The target is a DUF503 domain-containing protein from Dolosicoccus paucivorans.

Target sequence: MSYVIVTAYEVELYFFESHHLKDKRRVLKSLIQRGRQRFGLSISEVDHLDHWQTGTIGLAIVSNSDSHNERIIDRFLKAIEEWYPVEITKLSRY

Starting nanobody, numbered sequentially along its chain: QVQLVESGGGLVQAEGSLRLSCLVSGDGLSTNGLGWYRQAPGKQREFVARISVVGTIRYADSVRGRFTISKDNSKKTLYLQMGSLQPEDTAVYYCRLIGTPSYWGQGTQVTVSS

The two are predicted to dock like this:
């Protein structure tokens, strides 16, 4: 038997090199695309859409293991701080 | 309710060491970025050190190499290990739970005598 485990988070981000809304959107577009392609995440901006320096993304992943899902998400969250001029300021699990 | 309680401040001689602690209520230590800031008399509050939700650490240039930020999730505590203290490190040190909104502790006084 298999289990369907969905793990989902809301992630608040601060874009510390952003000076205009287009700066944030450029970084966020790349971040979202890489999250989908490299990590298999379902991911979108869900709040602060018009804020030039703050953004909130929602993400989810499905497998048969919550601990597996958590490891993938953890790797993604660490990677985005490494790859992009962003800081994760709050993490909320659904 | 979010609460932050700093401790560990005091009077120390130059070149001495102190460890500050900040007890964080609830799950804030695991859900938010956390930082240390300080304010000397007559100056604006300034950044000292910060650790993100996923463990990325940043320091102000003035403390890099002398101060170490860390956290212990099991004790719900953020730490600042301060070494090689100088009189110019004298300030009230504040713990911050970073976010929208941010939350601040009441501060702990650090005084470094020459």
């Amino acid at each position: 038997m298999s289990y369907v485990i969905v793990t989902a988070y809301e992630v608040e981000l601060y874009f510390f090199e952003s000076h205009h809304l287009k700066d944030k959107r450029r970084v966020l577009k790349s971040l979202i695309q890489r999250g989908r392609q490299r990590f298999g995440l379902s991911i979108s901006e869900v709040d602060h859409l018009d804020h030039w320096q703050t953004g909130t993304i929602g993400l989810a992943i499905v497998s048969n293991s919550d601990s597996h899902n958590e490891r993938i998400i953890d790797r993604f969250l660490k990677a985005i701080e490494e790859w992009y001029p962003v800081e994760i300021t709050k993490l909320s699990r659904y | 309710q979010v609460q932050l309680v700093e401790s560990g401040g005091g009077l120390v001689q130059a070149e001495g060491s102190l460890r500050l602690s900040c007890l964080v209520s609830g799950d804030g230590l695991s859900t938010n970025g956390l930082g240390w800031y300080r304010q000397a008399p007559g100056k604006q509050r300034e950044f000292v050190a910060r650790i993100s939700v996923v463990g990325t650490i940043r320091y102000a240039d003035s403390v890099r190499g002398r101060f170490t930020i860390s956290k212990d999730n099991s004790k719900k505590t953020l730490y600042l290990q301060m070494g090689s203290l100088q009189p110019e490190d004298t300030a009230v040190y504040y713990c911050r739970l970073i976010g929208t909104p941010s939350y601040w502790g009441q501060g702990t006084q650090v005084t470094v005598s020459s």

All structures and binding outcomes here are computed predictions, not laboratory measurements.

## Variant 1: Position 53

We mutate binder valine 53 to leucine. The valine, in CDR2, rests against target Ile88, Lys90 and Leu91. When this mutation is modeled, the complex is greatly destabilized, so the starting nanobody remains the working design. No reliable binding geometry emerges. Leucine is also hydrophobic, but its longer reach may not suit a site that fits valine.

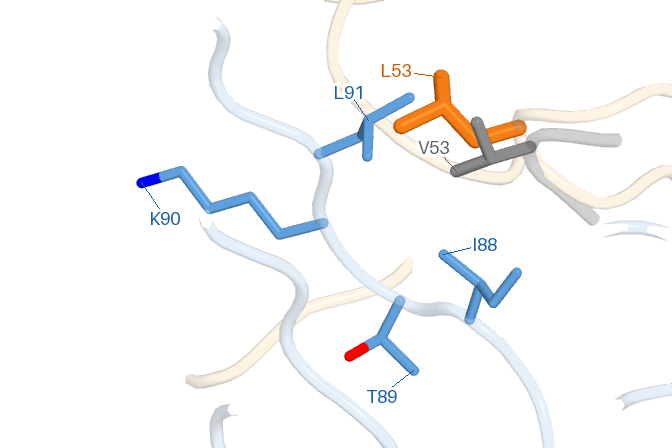
Valine 53 to leucine, with the old side chain gray, the new one orange, and target Ile88, Thr89, Lys90 and Leu91 blue. Only one of the repeated predictions is pictured each time, with dashes for its possible hydrogen bonds; the text counts only contacts that most of the models share.

## Variant 2: Position 99

In CDR3, we change glycine 99 to alanine. The glycine only grazes target Glu12. This variant is predicted to bind far less avidly than the working design and is dropped. Its placement is uncertain, and so faint a contact does not explain the loss. Perhaps the loop needs glycine's backbone freedom.

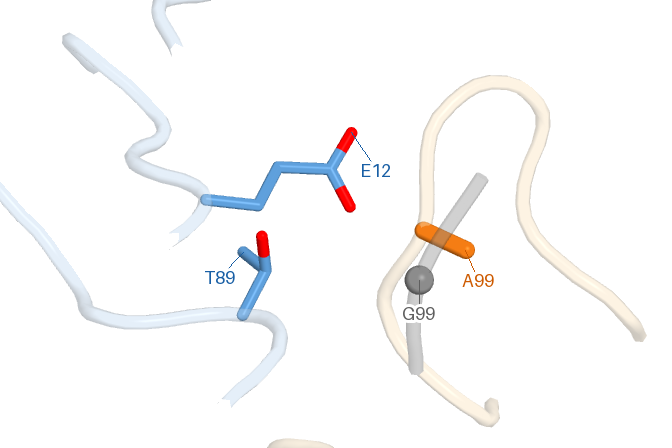
Glycine 99 to alanine, with target Glu12 and Thr89.

## Variant 3: Position 31

In CDR1, we mutate threonine 31 to isoleucine. The threonine shares a backbone hydrogen bond with target Leu91. Predicted binding is weaker, so threonine stays. The new contacts cannot be assigned. Isoleucine could make the same backbone bond, which leaves the loss unexplained.

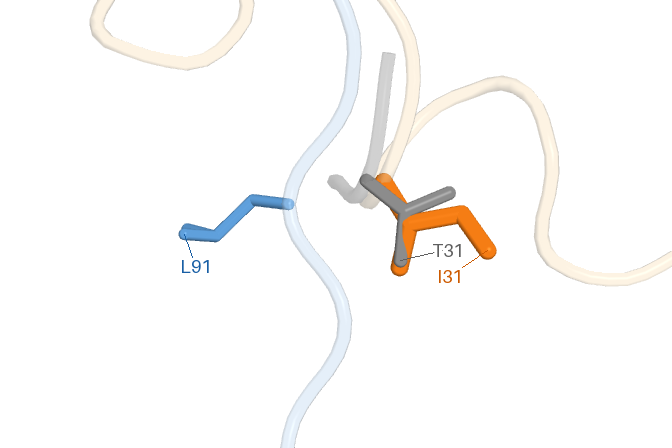
Threonine 31 to isoleucine, with target Leu91.

## Variant 4: Position 50

We change CDR2 arginine 50 to lysine. The arginine lies against target Glu87 and forms a salt bridge with it. With lysine, the modeled complex is destabilized, and we keep arginine. No dependable arrangement is found. Since the charge is preserved, arginine's reach and broad guanidinium group probably matter.

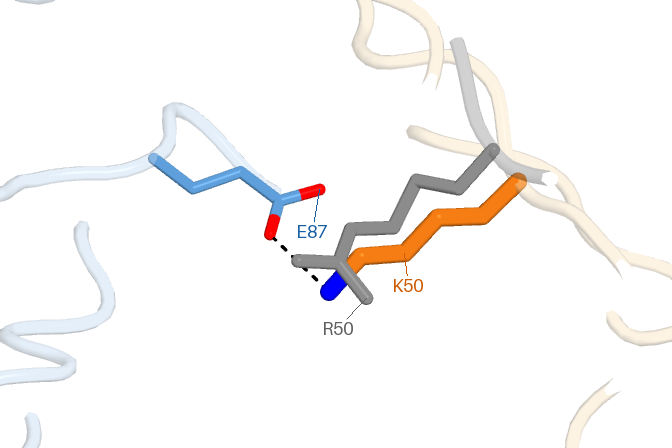
Arginine 50 to lysine, with target Glu87.

## Variant 5: Position 56

We mutate CDR2 threonine 56 to valine. The threonine hydrogen-bonds to target Glu81. The variant is expected to bind much less avidly than the working design and is set aside. Its position on the target is unresolved. Valine has nearly threonine's shape but no hydroxyl, suggesting that Glu81 needs a polar partner here.

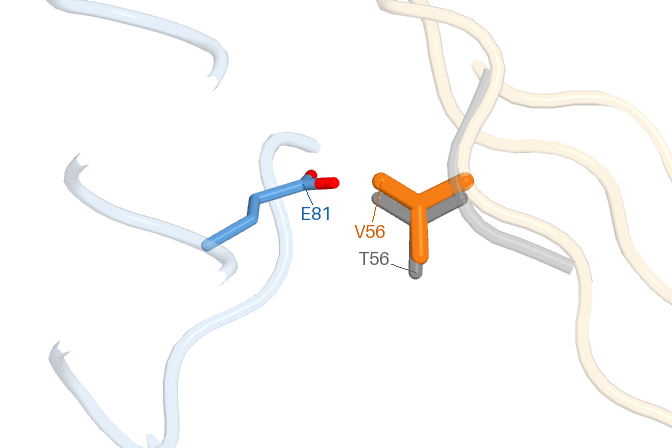
Threonine 56 to valine, with target Glu81.

## Variant 6: Position 56

We change threonine 56 to lysine, again replacing a hydrogen-bond partner of target Glu81. Computed binding is stronger, and this variant becomes the working design. Lys56 lies along Glu81 and hydrogen-bonds to its backbone. Elsewhere, binder Arg50 loses its close packing with target Glu87 but keeps the salt bridge. The gain may come from a long side chain that adds contact and positive charge near an acidic residue while still donating a hydrogen bond.

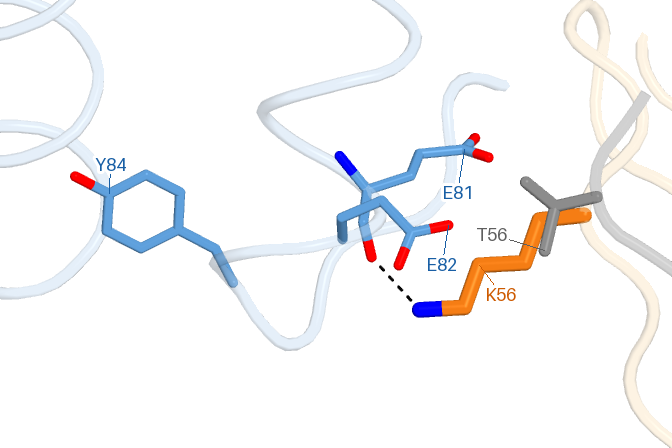
Threonine 56 to lysine, with target Glu81, Glu82 and Tyr84.

## Variant 7: Position 58

We mutate CDR2 arginine 58 to lysine. The arginine leans on target Phe16. When this is modeled, the complex is severely destabilized, so Arg58 stays. No trustworthy contacts can be read. A flat guanidinium group plausibly covers an aromatic ring better than lysine's small amino group does.

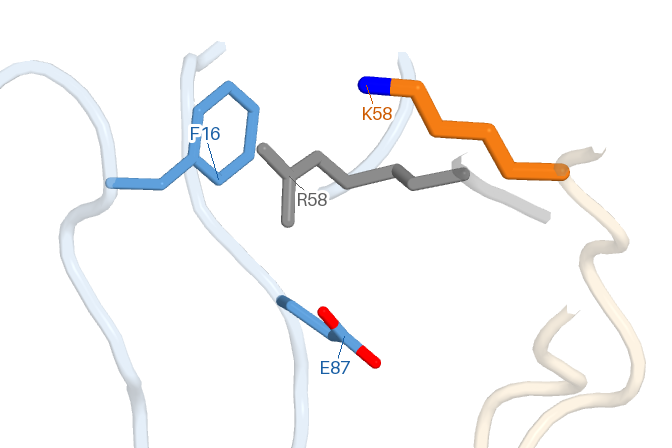
Arginine 58 to lysine, with target Phe16 and Glu87.

## Variant 8: Position 52

We change CDR2 serine 52 to phenylalanine. In the working design, the serine hydrogen-bonds to target Glu81 and sits against Glu87. The variant is predicted to bind far less avidly and is discarded. It finds no clear placement. The ring cannot supply serine's hydrogen bond and probably crowds the site.

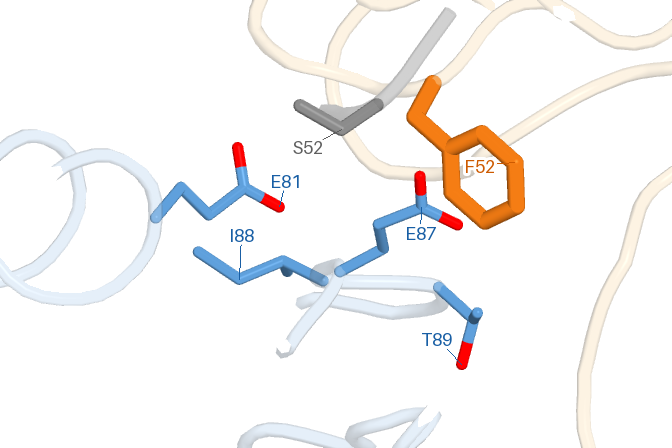
Serine 52 to phenylalanine, with target Glu81, Glu87, Ile88 and Thr89.

## Variant 9: Positions 50 and 58

We mutate arginine 50 to leucine and arginine 58 to serine. Binder Arg50 currently touches target Tyr14 and pairs with Glu87, while Arg58 meets target Phe16. Predicted binding is much weaker, and both arginines stay. The bound geometry is uncertain. Losing the salt bridge, the aromatic contact or both could be responsible.

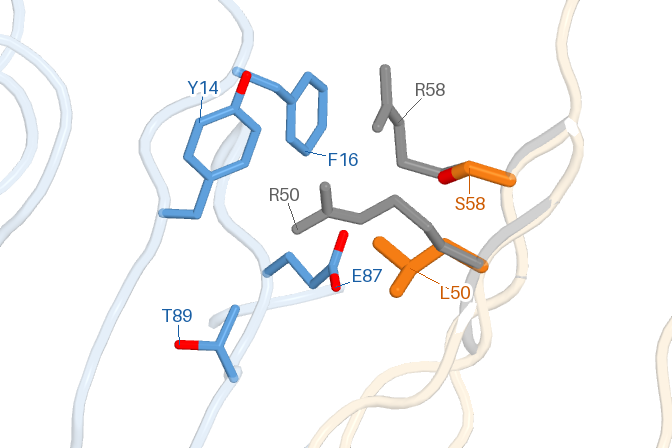
Arginine 50 to leucine and arginine 58 to serine, overlaid on the working design's pose, with target Tyr14, Phe16, Glu87 and Thr89.

## Variant 10: Position 52

We change serine 52 to aspartate, where the serine contacts target Glu81 and Glu87. The modeled complex is strongly destabilized, so the mutation is dropped. No reliable structure shows why, but a negative charge beside these glutamates is likely to be repelled.

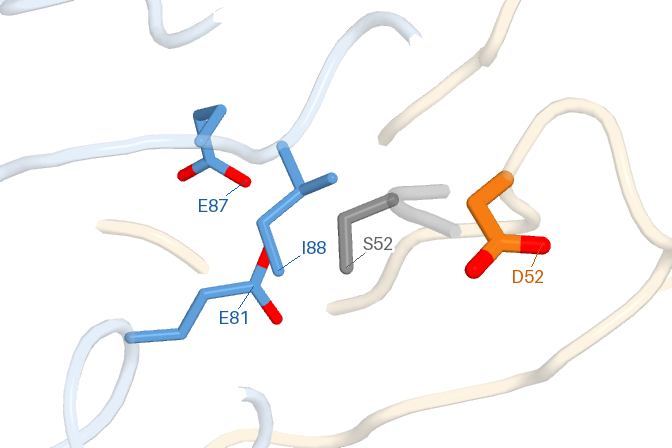
Serine 52 to aspartate, with target Glu81, Glu87 and Ile88.

## Variant 11: Position 52

We mutate serine 52 to asparagine, exchanging the hydroxyl beside target Glu81 and Glu87 for a neutral amide. This variant is expected to bind far less avidly than the working design, and serine remains. Its contacts are undetermined. Charge alone cannot account for the losses at this position, so size probably matters too.

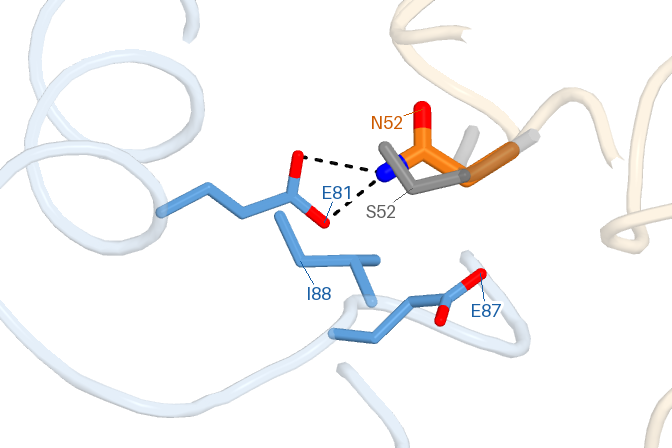
Serine 52 to asparagine, with target Glu81, Glu87 and Ile88.

## Variant 12: Positions 33 and 98

We change glycine 33 to arginine in CDR1 and isoleucine 98 to tyrosine in CDR3. The glycine makes a backbone hydrogen bond with target Thr89, and the isoleucine rests on that same residue. Computed binding is much weaker, and neither mutation is kept. No convincing complex emerges. Either large side chain might crowd Thr89, but we cannot separate their effects.

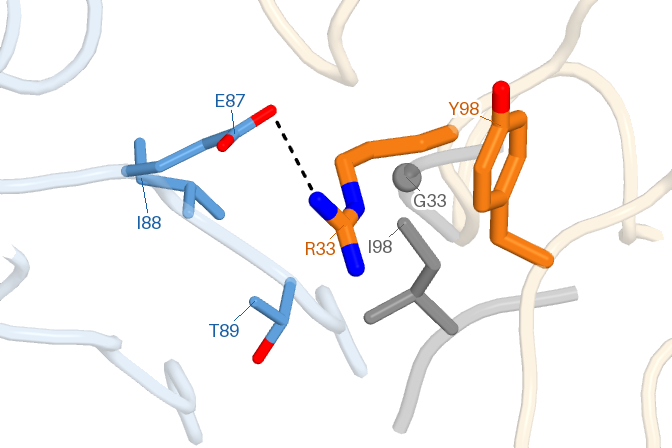
Glycine 33 to arginine and isoleucine 98 to tyrosine, with target Glu87, Ile88 and Thr89.

## Variant 13: Position 53

We mutate valine 53 to isoleucine. The valine now shares a backbone hydrogen bond with target Ile88 and lies along the strand from Ile88 to Leu91. When isoleucine is modeled, the complex is greatly destabilized, so valine stays. The variant cannot be placed with confidence. Like leucine, isoleucine adds a carbon, which points to limited room.

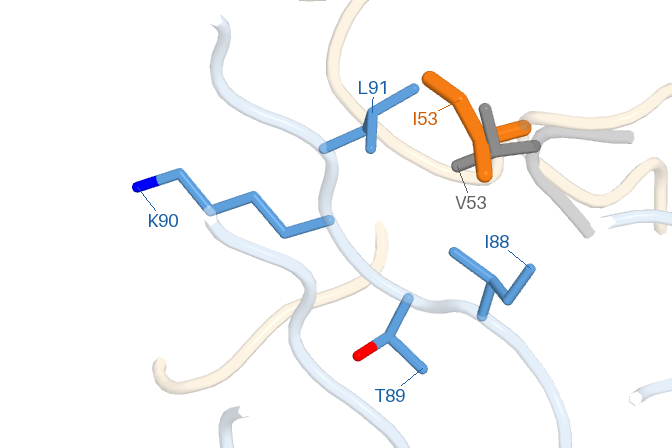
Valine 53 to isoleucine, with target Ile88, Thr89, Lys90 and Leu91.

## Variant 14: Position 33

We change glycine 33 to valine, at the backbone hydrogen bond to target Thr89. The variant is predicted to bind much less avidly than the working design and is set aside. Its binding mode is unclear. A branched side chain may hold the backbones too far apart to pair.

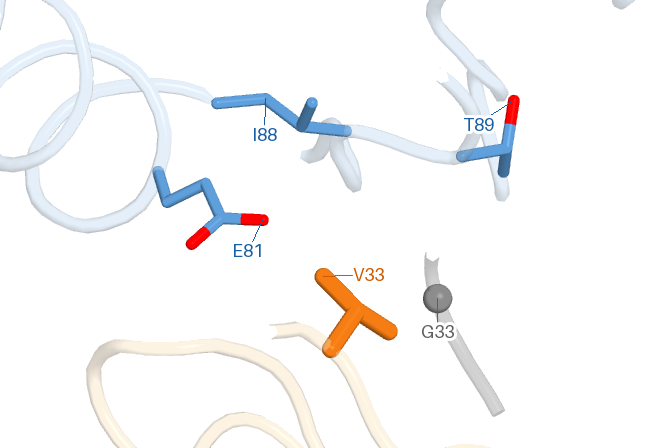
Glycine 33 to valine, with target Glu81, Ile88 and Thr89.

## Variant 15: Positions 33 and 56

We mutate glycine 33 to alanine and return lysine 56 to threonine. The glycine pairs with the backbone of target Thr89, while the lysine lies along target Glu81 and bonds to its backbone. Predicted binding is stronger, and both mutations enter the working design.

Ala33 keeps the backbone bond and adds packing against Thr89, and Thr56 again hydrogen-bonds to Glu81. This variant differs from the start only by Ala33, yet surpasses a design that already improved on the start, so alanine earns credit for the gain over that original sequence. Its methyl group probably fills a space too small for valine. Alanine alongside Lys56 is untested.

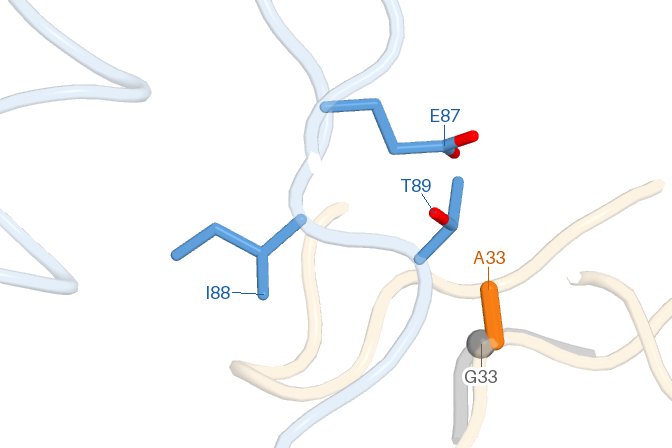
Glycine 33 to alanine, with target Glu87, Ile88 and Thr89.

## Variant 16: Position 52

We change serine 52 to arginine. The serine still bonds to target Glu81 and touches Glu87. The modeled complex is severely destabilized, and serine is retained. No credible arrangement is found. Even a complementary charge does not rescue a larger residue, consistent with a tight site.

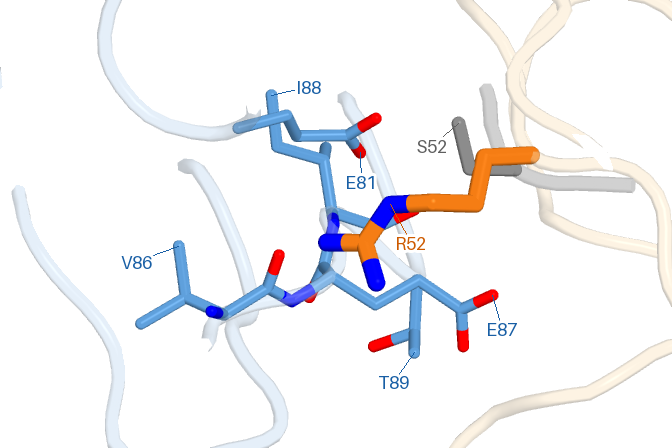
Serine 52 to arginine, overlaid on the working design's pose, with target Glu81 and Val86 through Thr89.

## Variant 17: Position 53

We repeat valine 53 to isoleucine, now with Ala33 and Thr56 in the binder. The valine retains its backbone bond to target Ile88 and its contacts through Leu91. The variant is expected to bind far less avidly than the working design and is dropped. Placement is again uncertain, and the apparent size limit holds in both backgrounds.

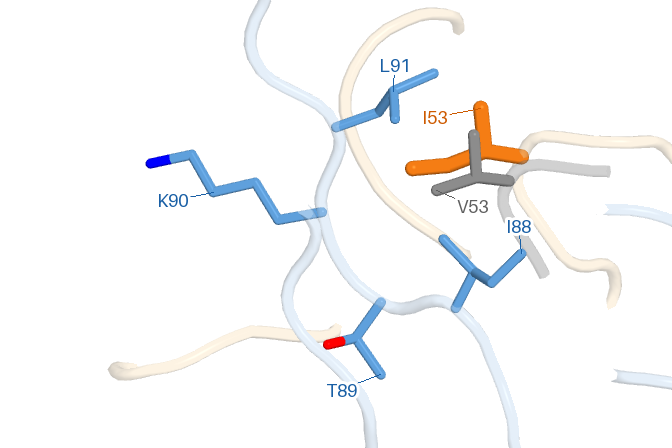
Valine 53 to isoleucine, with target Ile88 through Leu91.

## Variant 18: Position 98

We mutate isoleucine 98 to leucine. The isoleucine sits against target Thr89. Computed binding is stronger, and this variant becomes the working design. Leu98 only brushes Thr89, so the contacts do not explain the gain. Moving the branch point away from the backbone may ease crowding or suit the shape of CDR3.

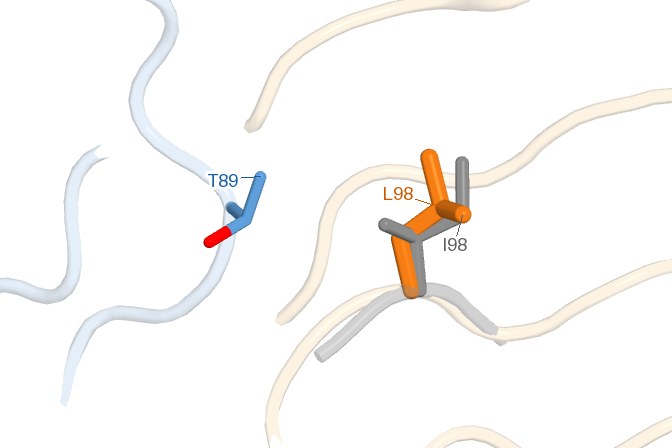
Isoleucine 98 to leucine, with target Thr89.

## What the target wants

The best design overall is variant 18, which combines glycine 33 to alanine with isoleucine 98 to leucine. It is predicted to bind far better than the start, with a confidently modeled interface.

Final sequence: QVQLVESGGGLVQAEGSLRLSCLVSGDGLSTNALGWYRQAPGKQREFVARISVVGTIRYADSVRGRFTISKDNSKKTLYLQMGSLQPEDTAVYYCRLLGTPSYWGQGTQVTVSS

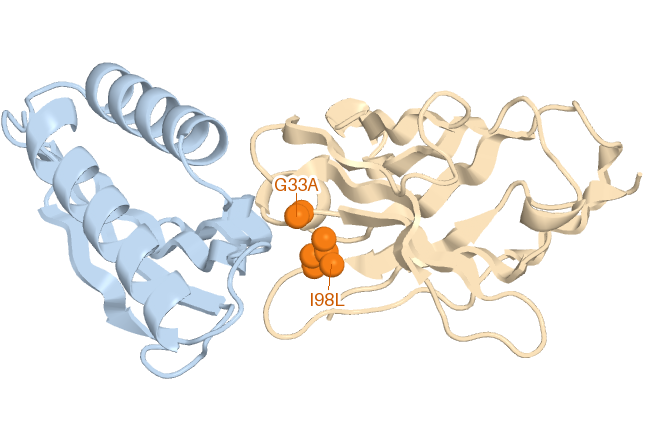
The final complex, with the target pale blue, the binder pale orange, and the side chains of Ala33 and Leu98 as orange spheres.

The predictions favor a binder that pairs its backbone with the target strand, Thr31 with target Leu91, Ala33 with target Thr89, and Val53 with target Ile88. This close approach seems to call for compact side chains: alanine at 33, valine at 53, and threonine over isoleucine at 31. Binder Val54, never varied, covers target Ile88 and the helix residues Leu77, Lys78 and Glu81.

Around that core, the predictions favor hydrogen-bond donors facing target Glu81, with a small serine at 52 and threonine or lysine at 56. They prefer arginine at 50 for the salt bridge to target Glu87, and at 58 against target Phe16. In CDR3 they favor leucine at 98 and glycine at 99, beside the unvaried Thr100, which hydrogen-bonds to target Glu12.

The predictions argue against enlarging residue 52 or 53, going beyond alanine at 33, making 56 nonpolar, or replacing either arginine, even with lysine.